A nanobody against Fusobacterium thioredoxin

The binder covered a patch of Fusobacterium thioredoxin running from an exposed tryptophan beside the active-site cysteines, across a neighboring loop, to a group of lysines. All structures were modeled, so every binding effect here is a prediction rather than a measurement.

Target sequence: MSGVIHLNESSFSEDLLQNHEKVLINFWAEWCGPCKFVNHILEELAQEENLIICLINVDKNPKLMQKFQIETIPNVLLYSHGKLIEQVKKLDKLIMKEEIRKKILA

Starting nanobody: QVQLVESGGGSVQAGGSLRLSCVASGDTFRISQIGWFRQAPGKEREGVAALYLAAVKAYYADSVKGRFTVSLDNAKNTVYLQMNSLKPEDTALYYCAASFDPDFVSRRPEDYDYWGQGTQVTVSA

In silico complex, binder last:
Amino acid sequence: MSGVIHLNESSFSEDLLQNHEKVLINFWAEWCGPCKFVNHILEELAQEENLIICLINVDKNPKLMQKFQIETIPNVLLYSHGKLIEQVKKLDKLIMKEEIRKKILA
Amino acid sequence: QVQLVESGGGSVQAGGSLRLSCVASGDTFRISQIGWFRQAPGKEREGVAALYLAAVKAYYADSVKGRFTVSLDNAKNTVYLQMNSLKPEDTALYYCAASFDPDFVSRRPEDYDYWGQGTQVTVSA
């Protein structure tokens, strides 16, 4: 399955992370311009790769923010079969899409 | 260069309120975000809130959300931290800090380049 899912505290489950080869999670906010740029890049990748992308709004999901210990947004986490393999931050906007693609295909 | 000066600290009973001020001077137009941080004795400095100036929106630590509010007075180059419903565990030296990086909003101390000297907040039971 590929696509973009807006998760909240009632729809999040560990099974989502464990039952898929690759899952990207991005933590974002409506007022955060750079977050929305990252969301756009991830939406493009979901159309091009067999990939599940989860978007978690930090203003609406305080328990998930606490669970993941998120102190910086945007914050992209790459999971493989339920295991966090990389936290992707501070990527140059010009190369971001291809750098993330490399990590997905690695 | 940016200089930051905090003020407004003091002693208050639990349940009380204080308002901290952070006055910025120098190359203030380069500032992308202002963060509030605190350090209790024997603990690491922790992020309390980060104000993203482009949107005038703040990203708060869970421990203070709903109790603390950040606001901006552009005319005075001043950022405020309004602290309500104070608890003894809020006792700390409070700092403001600035970052020039526009590509993220962060509550991590290592993402900030310029720091004030701090103002003490003491909350008694």

Numbering is sequential along each chain, with no antibody scheme. The binder's CDR2 lay against the target's Trp31, while CDR3 followed the target's Ile70 to Ile73 and reached Lys90 and Lys93. Each round mutated the binder and was compared with the reference, the best design up to then.

The first round changed Tyr52 to Leu in CDR2, where the ring had rested against the target's Trp31 and Pro34. What this did, basically, was sharply reduce predicted binding. No reliable pose emerged, perhaps because leucine cannot supply the flat face that suits tryptophan and proline rings.

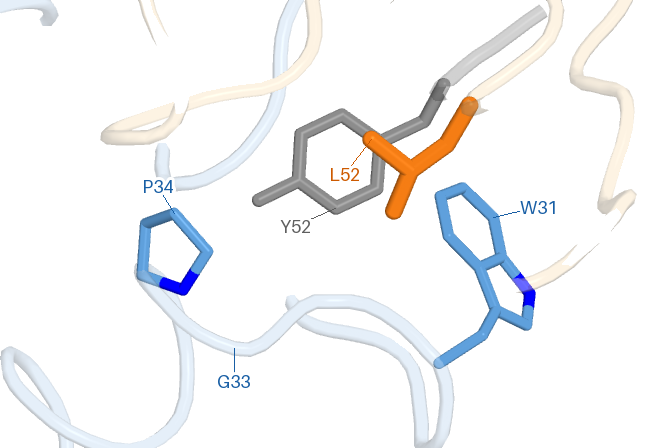
Tyr52 to Leu near the target's Trp31 and Pro34, with the old side chain gray, the new orange and target residues blue. Throughout, dashed lines are the polar contacts of just the one model drawn; the discussion ignores those that don't recur across predictions.

Next came Ala58 to Ser in CDR2 and Arg108 to Ile in CDR3. Ala58 had no consistent contact, while Arg108 lay against the target's Glu71, close to the like-charged Lys89. The pair was a large predicted loss for binding. The pose became uncertain, and the mutations could not be judged separately.

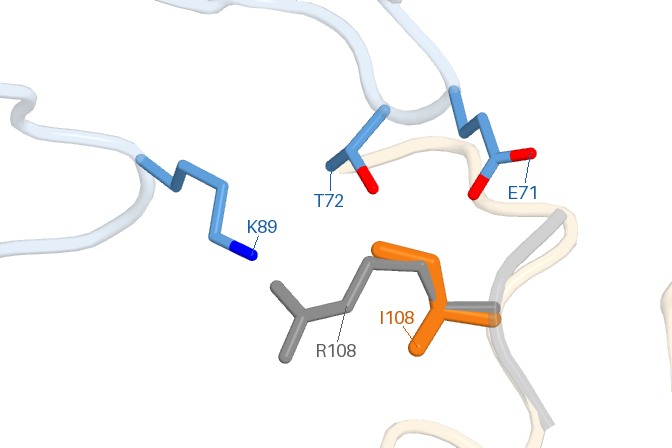
Arg108 to Ile near the target's Glu71, Thr72 and Lys89.

The variant with Phe104 to Tyr altered a CDR3 ring touching the target's Thr72 and Lys90. Its computed binding was judged equivalent to the reference's. Tyrosine kept those contacts, reached Pro74 and hydrogen-bonded to the Leu91 backbone, possibly only repaying the cost of desolvating its hydroxyl.

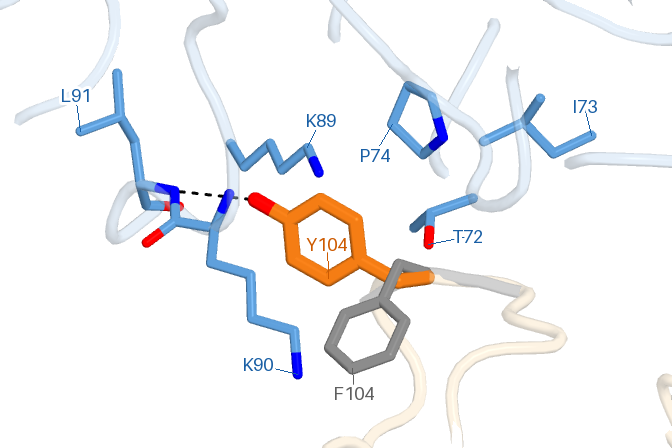
Phe104 to Tyr with the target's Thr72, Pro74, Lys90 and Leu91.

Asp103 to Glu and Arg108 to Tyr changed CDR3's salt bridge to the target's Lys93 and its contact with Glu71. Afterward, the binder was predicted to hold on far more loosely. It found no dependable pose. Both variants lacking Arg108 had fared badly, hinting that its charge suited Glu71, though each carried another mutation.

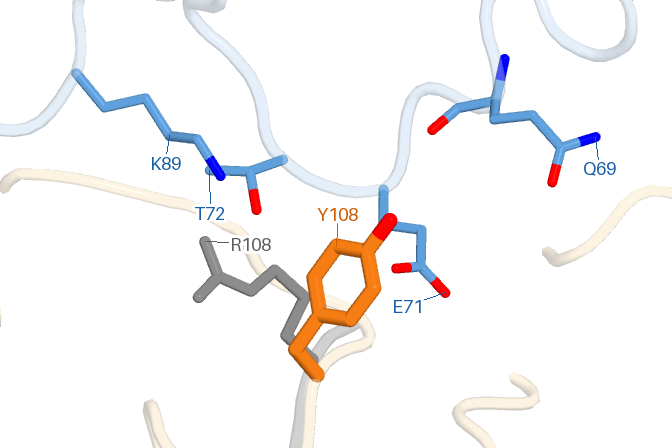
Arg108 to Tyr, overlaid on the earlier pose, near the target's Glu71 and Lys89.

Val56 to Ala, at a CDR2 position without lasting contact, came with Phe104 to Leu, beside the target's Thr72 and Lys90. Together they boosted predicted binding, and the variant became the reference. Ala56 made no steady contact either, and Leu104 kept only Lys90. The binder's Arg108 gained Thr72, while Ser106 lost its hydrogen bond to Thr72 and Asp111 its salt bridge to Lys90. These shifts did not explain the gain, and neither mutation could be credited alone.

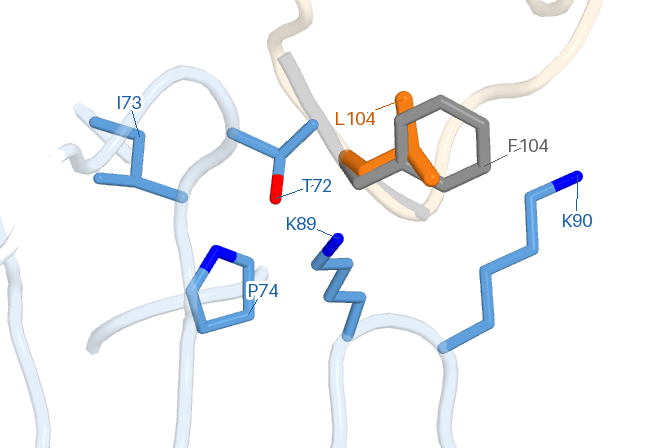
Phe104 to Leu near the target's Thr72 and Lys90.

Arg107 to Ile replaced a CDR3 residue that hydrogen-bonded to the backbones of the target's Ile70 and Glu71 and leaned on Glu71. It was a heavy loss for modeled binding. No convincing pose remained. A short, branched hydrocarbon probably made a poor neighbor for this polar, acidic spot.

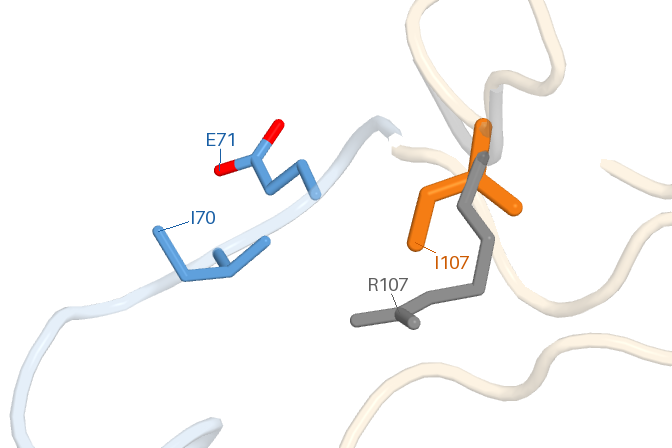
Arg107 to Ile beside the target's Ile70 and Glu71.

The following variant carried Ser106 to Met, where CDR3 sat against the target's Thr72. Its predicted binding was judged much worse. The model could not place it confidently, and I suspect there was too little room for methionine.

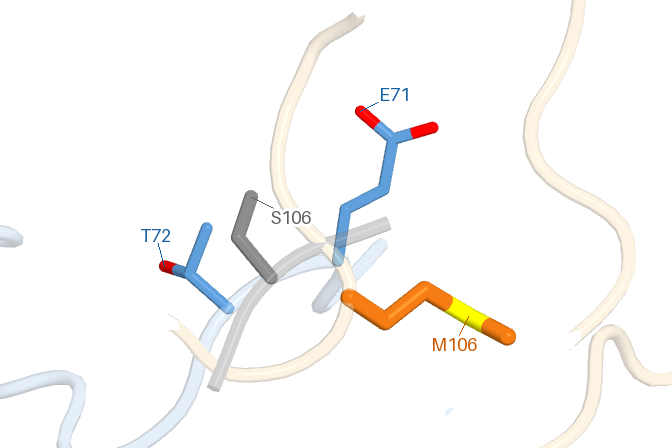
Ser106 to Met, overlaid on the earlier pose, beside the target's Glu71 and Thr72.

After Asp103 to Phe, at the salt bridge with the target's Lys93, the binder was expected to hold on much more loosely. The ring touched Pro34 and Lys93, but the binder's Tyr52 lost Pro34, and Tyr59 lost Trp31 and Val58. The added bulk may have disturbed how CDR2 sat.

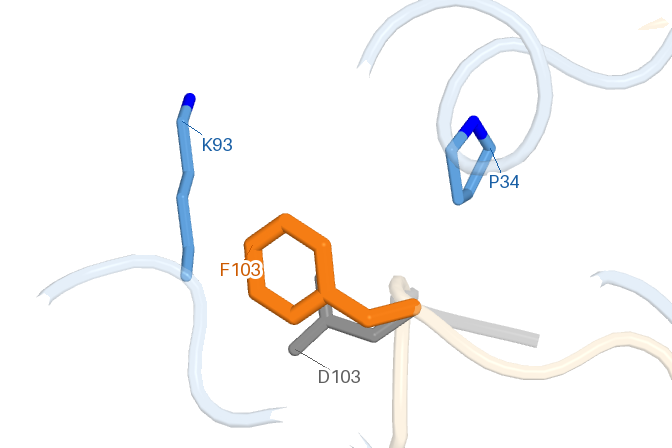
Asp103 to Phe with the target's Pro34 and Lys93.

Leu104 to Tyr, next to the target's Lys90, was then combined with Arg107 to Ile, at the Ile70 and Glu71 contact. This greatly reduced computed binding. Tyr104 touched Thr72 and Lys90. Ile107 kept the backbone pairing with Glu71 but lost the bond to Ile70, and the binder's Tyr59 again left Trp31 and Val58. Ile107 was the likelier cause, having been so costly alone.

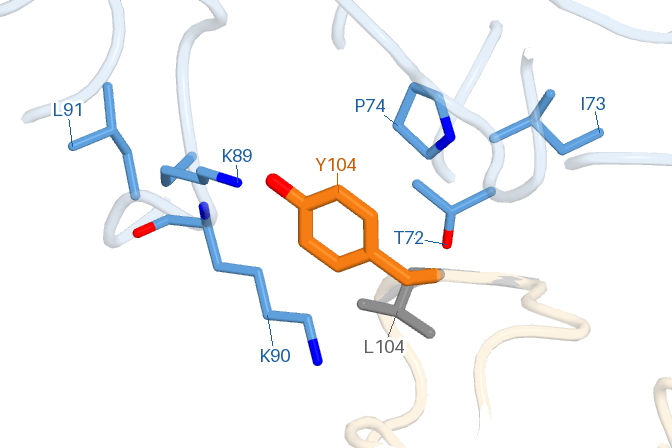
Leu104 to Tyr near the target's Thr72, Pro74 and Lys90.

Lys57 to Arg, where CDR2 lay on the target's Trp31, was about binding-neutral in the prediction. Arginine kept that contact, with some reshuffling of CDR3 around Thr72. Either long, positive side chain could plausibly lie along the indole ring.

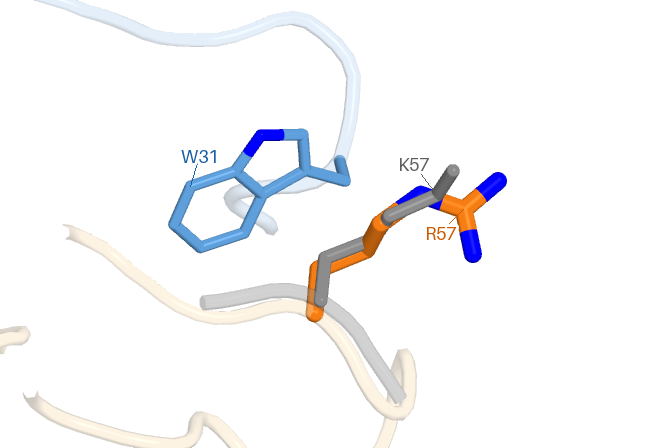
Lys57 to Arg against the target's Trp31.

The Lys57 to Phe variant changed the same Trp31 contact, and its modeled binding was judged far worse. It had no trustworthy pose. Since arginine was tolerated, the position seemed to need charge or flexibility.

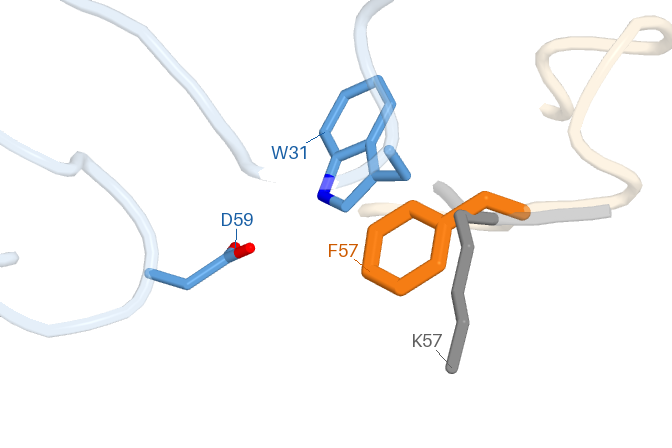
Lys57 to Phe near the target's Trp31 and Asp59.

Tyr59 to Ile replaced a CDR2 ring that, in the reference, touched the target's Trp31, Val58 and Glu71 through Ile73 and hydrogen-bonded to the Ile70 backbone. The binder was now predicted to hold on more tightly, making this the new reference. Ile59 packed against just Trp31 and Met65, and the binder's Leu104 picked up Thr72. A compact nonpolar side chain may have fitted this greasy spot better, despite the lost hydrogen bond.

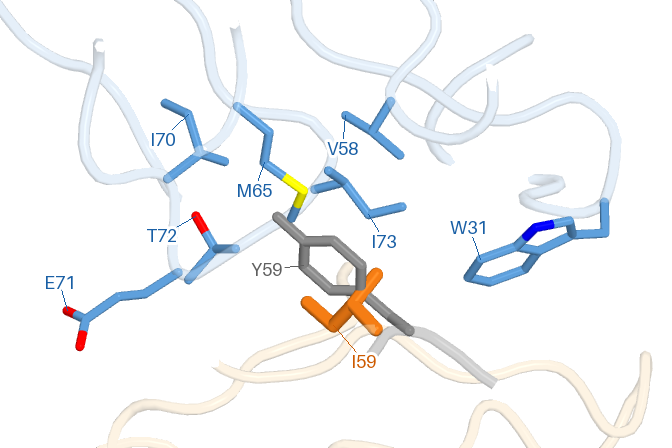
Tyr59 to Ile among the target's Trp31, Met65 and Ile70 to Ile73.

Ile59 to Tyr, at the target's Trp31 and Met65, came with Leu104 to Gly, at Thr72 and Lys90. The combination cut predicted binding steeply. No clear pose formed. Undoing the previous gain probably contributed, and glycine may have both removed packing and loosened CDR3.

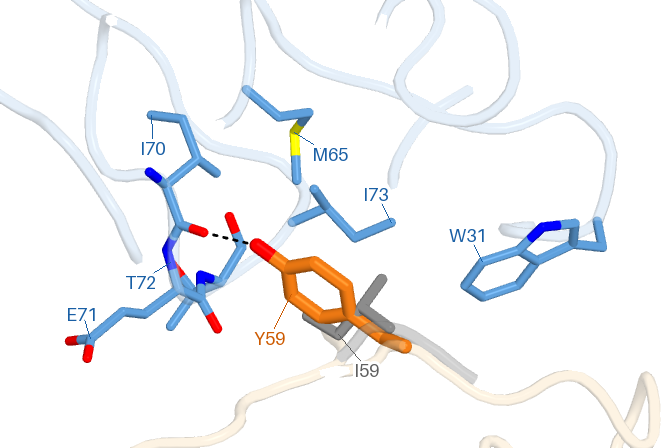
Ile59 to Tyr near the target's Trp31, Met65 and Ile70.

Asp101 to Asn neutralized a CDR3 residue salt-bridged to the target's Lys90. The mutation was essentially neutral for computed binding. Asn101 made no lasting contact, and the binder's Asp103 also lost its bridge to Lys93, suggesting that these charge pairs contributed little.

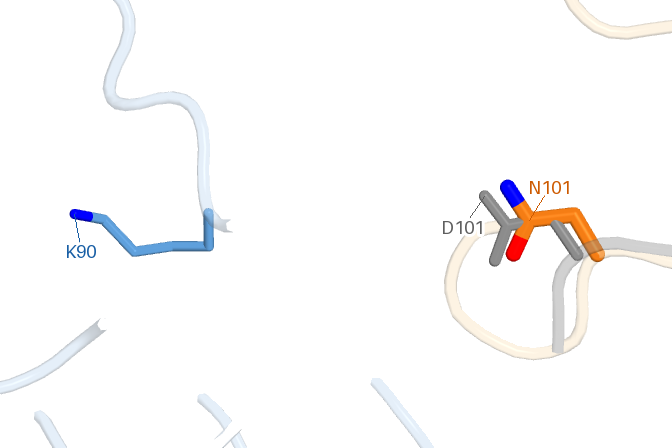
Asp101 to Asn near the target's Lys90.

The Tyr52 to Arg variant replaced the CDR2 ring lying on the target's Trp31. Its predicted binding was judged much worse. As with leucine, the pose was unresolved, again pointing to a preference for an aromatic ring.

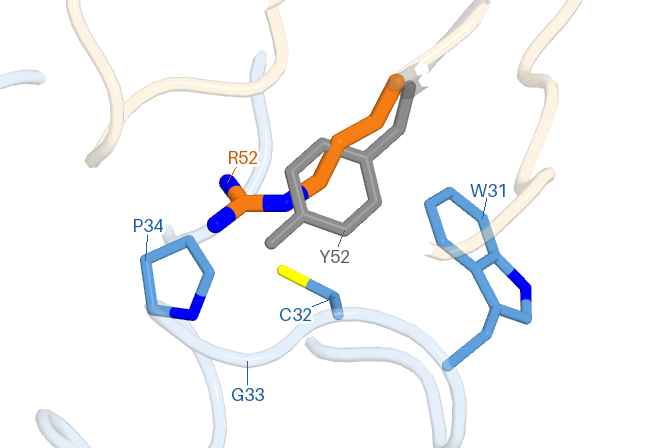
Tyr52 to Arg, overlaid on the earlier pose, near the target's Trp31 and Pro34.

After Asp111 to Phe, at a CDR3 position that only grazed the target's Thr72, the binder was expected to hold on more tightly, and the mutation was kept. Phenylalanine hardly reached Thr72 either. However, the binder's Arg107 and Arg108 formed salt bridges with Glu71 and Ser106 regained its Thr72 hydrogen bond, while Val105 lost packing on Ile73 and Arg108 on Thr72. Removing a nearby acid may have freed the arginines to face the target.

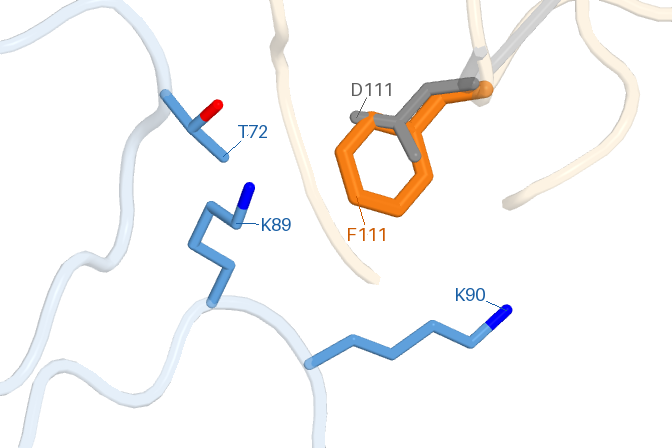
Asp111 to Phe near the target's Thr72, Lys89 and Lys90.

The best design carried Val56 to Ala, Tyr59 to Ile, Phe104 to Leu and Asp111 to Phe. It had a confidently modeled interface and far better predicted binding than the start.

Final sequence: QVQLVESGGGSVQAGGSLRLSCVASGDTFRISQIGWFRQAPGKEREGVAALYLAAAKAIYADSVKGRFTVSLDNAKNTVYLQMNSLKPEDTALYYCAASFDPDLVSRRPEFYDYWGQGTQVTVSA

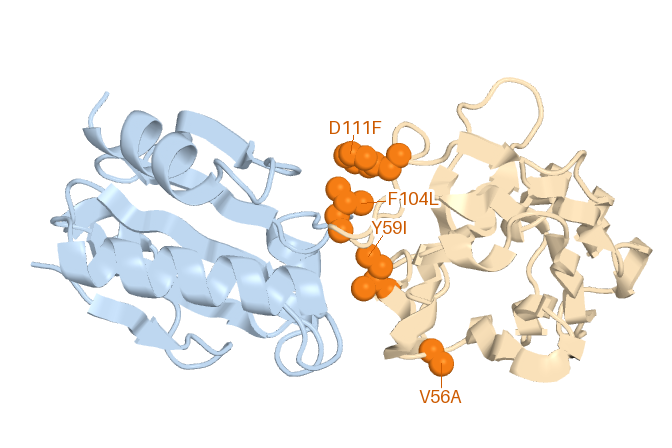
The final complex, with the target pale blue, the binder pale orange and the changed side chains as orange spheres.

Around the target's Trp31 and Met65, the predictions favor tyrosine at binder position 52, lysine or arginine at 57 and a compact hydrophobe at 59. Along the target's Glu71 to Ile73, they favor backbone pairing through Val105 and Arg107, a small serine at 106, arginine at 107 and probably 108, and phenylalanine over aspartate at 111. Position 104 accommodates leucine or an aromatic ring against Lys90, and the salt bridges to the target's lysines seem dispensable. The models argue against leucine or arginine at 52, phenylalanine at 57 or 103, bulk at 106, isoleucine at 107 and, less certainly, glycine at 104.